User: Which surface does this minibinder cover on its target, inosine-5'-monophosphate dehydrogenase from Methanomassiliicoccales?

Target, possibly a single domain: MMERHIARKKVKDIMTKDVITVTPKTDLKTLKELFEKHDFNSFPVVDKGKVVGVVSKLDLLKAFSAGINVSLGRFLKLYSNDISDIMHTATIFVSPEDDVAKAADYMVEFKLRSMPVMEGGQLRGMVSRKDIIGCLMIE

Starting binder: SSALSAAAREIVEMLDDGKSQDQVEAFVRERMGRIMAKSDDKALYRIIEKLLLNYIEDYYDGDFQ

Advisor: It covers a mostly helical patch of hydrophobic side chains bordered by lysines and arginines, using helices 1 and 3 and its tail. All structures and outcomes here are model predictions, so experiments might show something different.

User: Binder L52, in helix 3, rests against target I133. Does L52Y make it a weaker binder?

Advisor: Yes, far weaker in prediction, so the starting design remains the parent. The mutant has no reliable pose, though a larger, polar-tipped ring plausibly does not fit here.

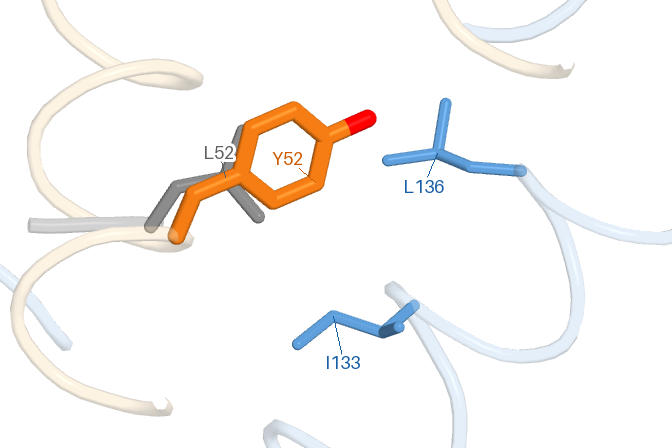
L52Y beside target I133 and L136, with the old side chain gray, the new one orange and target residues blue. The close-ups each come from a single predicted structure, whose polar contacts are dashed; only those that persist from model to model count as bonds in the text.

User: Binder K50, in helix 3, lies against target V108. Does K50Q weaken the interaction?

Advisor: No, the predicted interaction is essentially unaffected, and the parent stays. Glutamine also touches V108, suggesting this contact needs no charge.

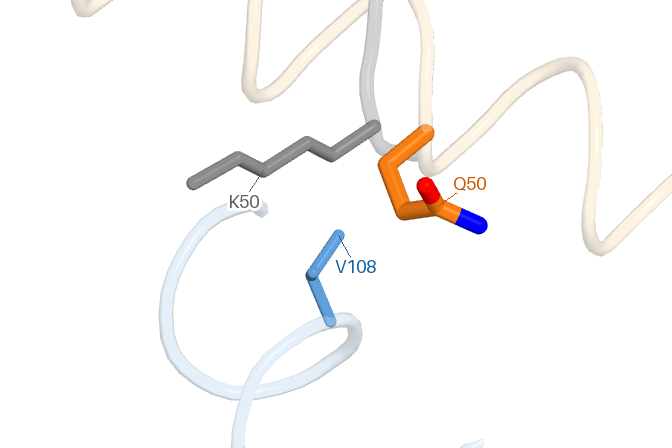
K50Q beside target V108.

User: Binder N54, in helix 3, only grazes target V108 and R129. Is binding better with N54D?

Advisor: Yes, predicted binding is better, and this mutant becomes the parent. The aspartate forms a salt bridge with target K111, so a negative charge probably suits this basic border.

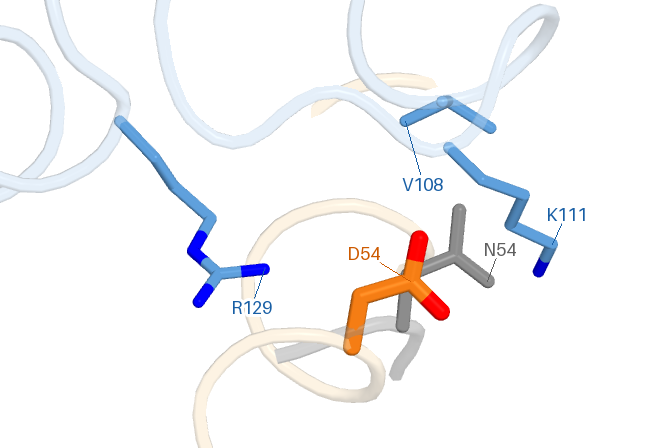
N54D with target V108, K111 and R129.

User: In the binder's tail, F64 contacts target K57 and L60. Does F64P push affinity up or down?

Advisor: Up, in prediction, and the replacement is kept. Proline meets target K57, L58 and L61, and its backbone hydrogen-bonds to target R113, although binder S5 loses its hydrogen bond to the backbone of target L136. Proline's rigidity may help position the tail.

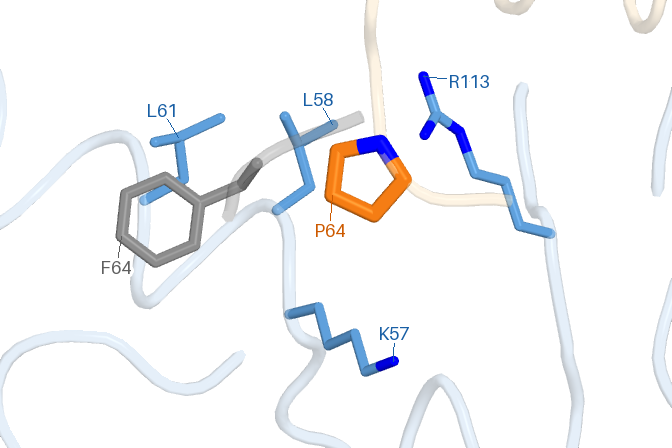
F64P with target K57, L58, L61 and R113, the old binder overlaid on the new pose.

User: In helix 3, binder Y55 lies against target R129 and I133, while D58 forms salt bridges with target R113 and R129. Does Y55S+D58V make a weaker binder?

Advisor: Yes, it is predicted to be far weaker, and the parent stands. No dependable pose emerges. Losing the ring, the charge or both could be responsible.

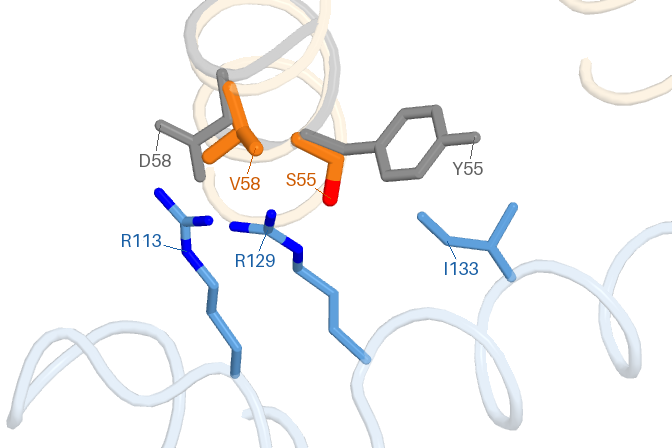
Y55S+D58V overlaid on the parent's pose, with target R113, R129 and I133.

User: Binder E30, in helix 2, has no lasting target contact. Does E30V weaken the interaction?

Advisor: No, the computed interaction hardly changes, and the parent keeps E30. Valine makes no lasting contact either, which probably explains the indifference.

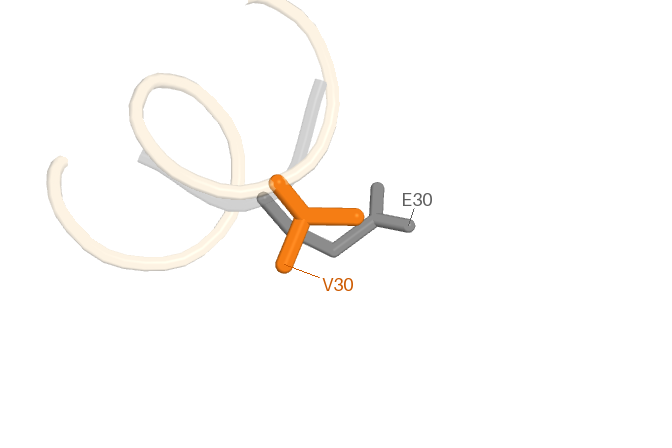
E30V, with no target residue close enough to draw.

User: Binder K50 touches target V108, and tail residue D63 touches target L58 and forms a salt bridge with R113. Is binding better with K50Q+D63I?

Advisor: Yes, modelled binding is better, and both replacements enter the parent. Q50 still meets V108, and I63 lies against L58 and R113. Binder L51 gains target A104, while D58 stops packing against R113 but keeps its salt bridges. Since K50Q alone is neutral, D63I probably drives the gain, perhaps because hydrophobic packing is worth more here than the ion pair.

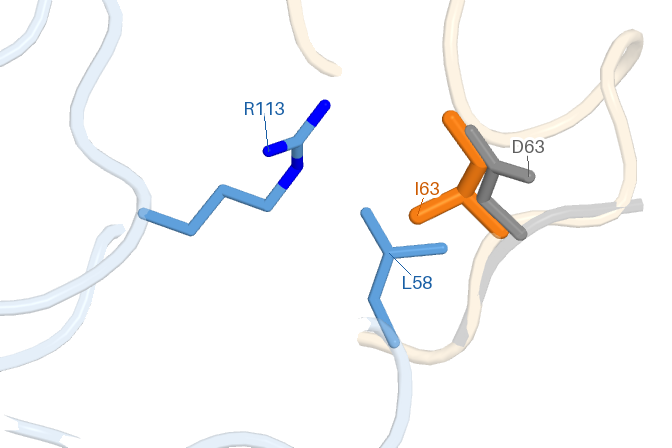
D63I with target L58 and R113.

User: Binder Y55 rests on target R129 and I133. Does Y55F push affinity up or down?

Advisor: Neither direction, the prediction suggests, so the parent keeps tyrosine. Phenylalanine holds both contacts, implying that the hydroxyl is dispensable.

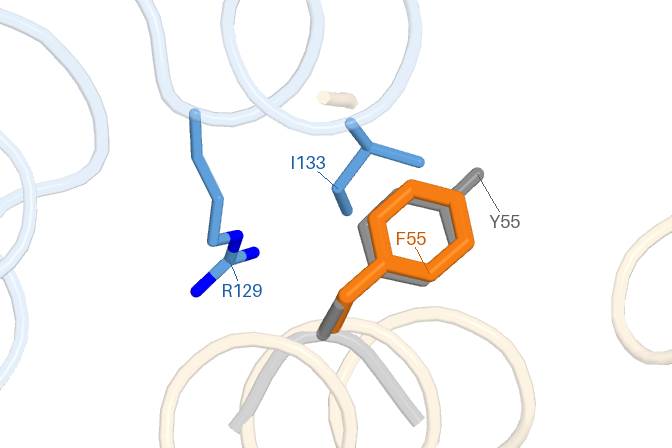
Y55F with target R129 and I133.

User: In helix 3, binder L44 brushes target I6, A7 and A101, while L51 sits among target A104, M107, V108, R129 and I132. Would L44F+L51K make a weaker binder?

Advisor: Yes, a much weaker one is predicted, and neither replacement is kept. The mutant has no trustworthy pose. Putting lysine's charge in a largely hydrophobic pocket is the likelier cause, but L44F is not tested separately.

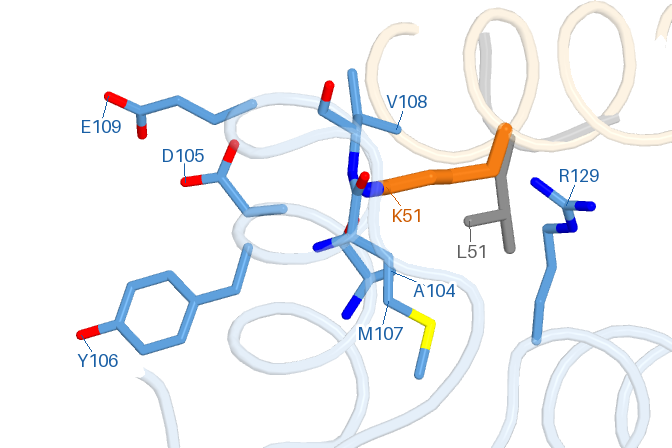
L51K overlaid on the parent's pose, with target residues including A104, M107, V108 and R129.

User: Binder I47, in helix 3, contacts target A104 and D105, and D58 pairs with target R113 and R129. Does I47S+D58E weaken the interaction?

Advisor: Yes, it greatly weakens the predicted interaction, so the parent is unchanged. S47 touches only A104, while E58 keeps both salt bridges. Binder L44 gains packing against target A101, but binder Y55 loses target R129, I63 loses R113, and Q65 loses its backbone hydrogen bond to target N41. Serine may offer too little hydrophobic surface, or the longer glutamate may disturb its neighbors; the effects cannot be separated.

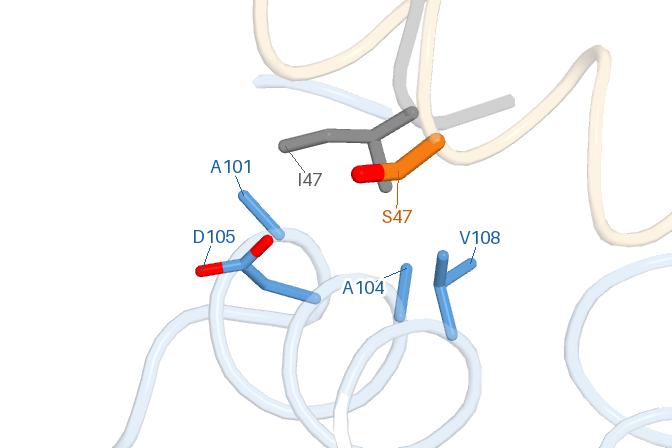
I47S with target A101, A104, D105 and V108.

User: Binder L4, in helix 1, contacts target L136, and in this parent D54 only skims target V108, K111 and R129. Is binding better with L4I+D54T?

Advisor: No, predicted binding is worse, and the parent stays. I4 hardly reaches L136, while T54 hydrogen-bonds to R129. Looser packing, the lost negative charge or both may outweigh that new bond.

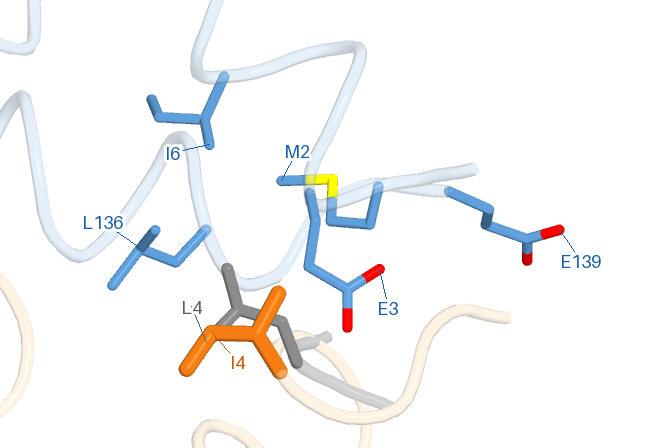
L4I with target M2, E3, I6, L136 and E139.

User: Binder Q50 lies against target V108. In your view, does Q50R move affinity up or down?

Advisor: Neither, as modelled, and Q50 remains. Arginine keeps the V108 contact, probably through its aliphatic stem.

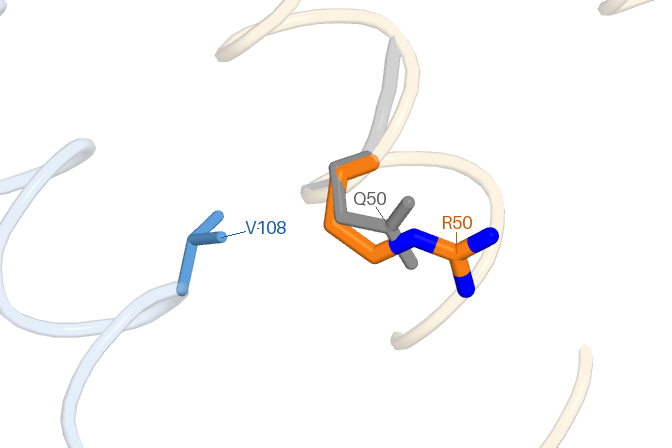
Q50R beside target V108.

User: Does Q50K, restoring lysine at that same contact, make a weaker binder?

Advisor: Not weaker, just equivalent in prediction, so the parent holds. Lysine touches target V108 too, and this reversal supports crediting D63I for the earlier gain.

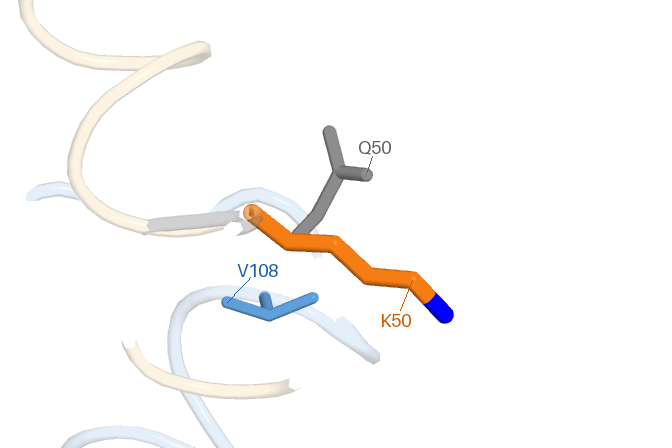
Q50K beside target V108.

User: Binder Y55 contacts target R129 and I133, whereas E57, also in helix 3, has no persistent partner. Does Y55D+E57K weaken the interaction?

Advisor: Yes, the computed interaction is far weaker, and both replacements are dropped. There is no reliable pose to inspect. Losing the ring is a plausible cause, though adding lysine near a basic surface could contribute.

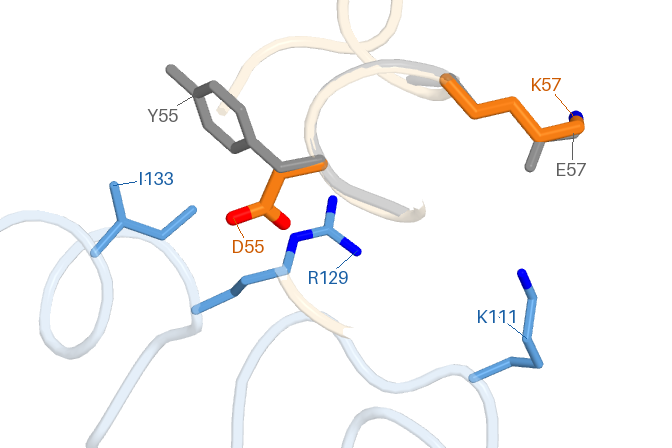
Y55D+E57K overlaid on the parent's pose, with target K111, R129 and I133.

User: Binder A8, in helix 1, sits against target L136 and M137, and Y55 against target R129 and I133. Is binding better with A8P+Y55R?

Advisor: No, it is predicted to be far worse, leaving the parent in place. P8 touches I133, L136 and M137, and R55 keeps tyrosine's partners. However, binder S5 and R9 lose their hydrogen bonds to the M137 backbone, and R9 also loses its packing there. Proline may distort helix 1, and arginine may repel R129; neither is isolated.

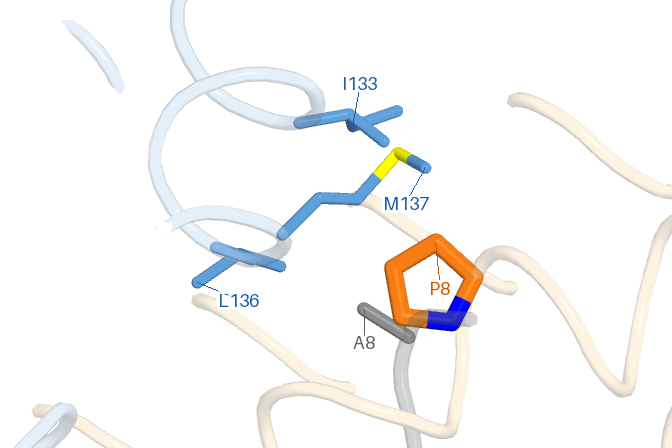
A8P with target I133, L136 and M137.

User: With binder Y55 still on target R129 and I133, does Y55L alone push affinity up or down?

Advisor: Sharply down, in prediction, so tyrosine stays. Leucine retains R129 but loses I133. Binder L4 gains target M137, yet A8 loses target L136 and R9 loses its hold on M137. An aromatic ring apparently spans this site as leucine cannot, and may help seat helix 1.

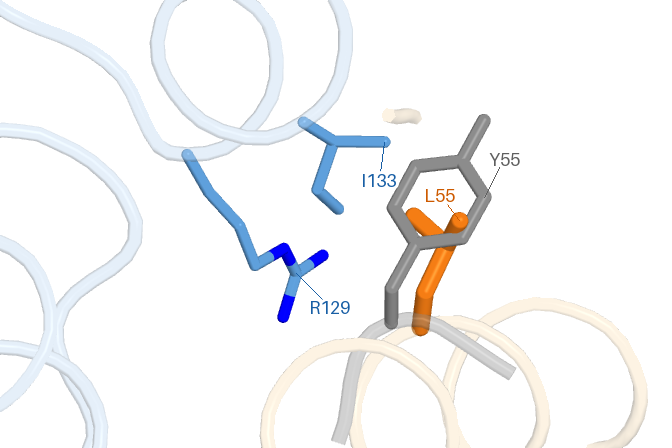
Y55L with target R129 and I133.

User: Which design comes out best overall?

Advisor: The one carrying K50Q+N54D+D63I+F64P. It is predicted to bind far better than the start, with a confidently modelled interface.

Its sequence: SSALSAAAREIVEMLDDGKSQDQVEAFVRERMGRIMAKSDDKALYRIIEQLLLDYIEDYYDGIPQ

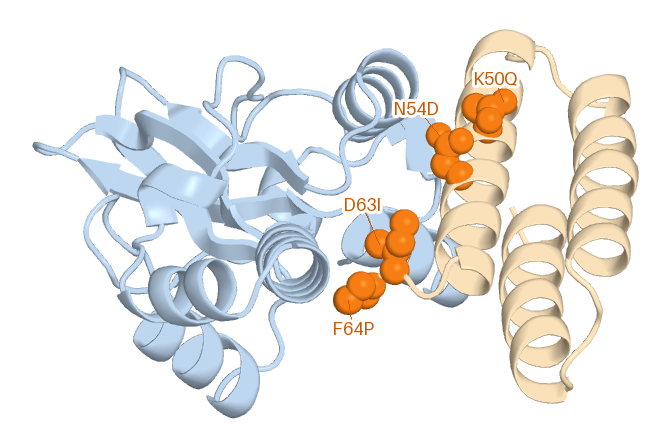
The final complex, with the target pale blue, the binder pale orange and side chains that differ from the start as orange spheres.

User: What does this target want from a binder?

Advisor: The predictions favor a hydrophobic face on helix 3: binder I47 and L51 around target A104, L52 against target I133, and an aromatic ring at 55 across target R129 and I133. Helix 1 covers target L136 and M137 with L4, A8 and V12, while S5 and R9 hydrogen-bond to the M137 backbone.

At the basic border, they favor aspartate at binder 54, although its salt bridge does not persist, and the best design retains D58 paired with target R113 and R129. In the tail, they favor isoleucine at 63 and proline at 64. Binder position 50 accepts lysine, glutamine or arginine, and 30 tolerates valine.

They disfavor tyrosine at 52 and leucine at 55. With less certainty, because the replacements come in pairs, they also argue against serine or charged residues at 55, lysine at 51, serine at 47, proline at 8 and replacing D58.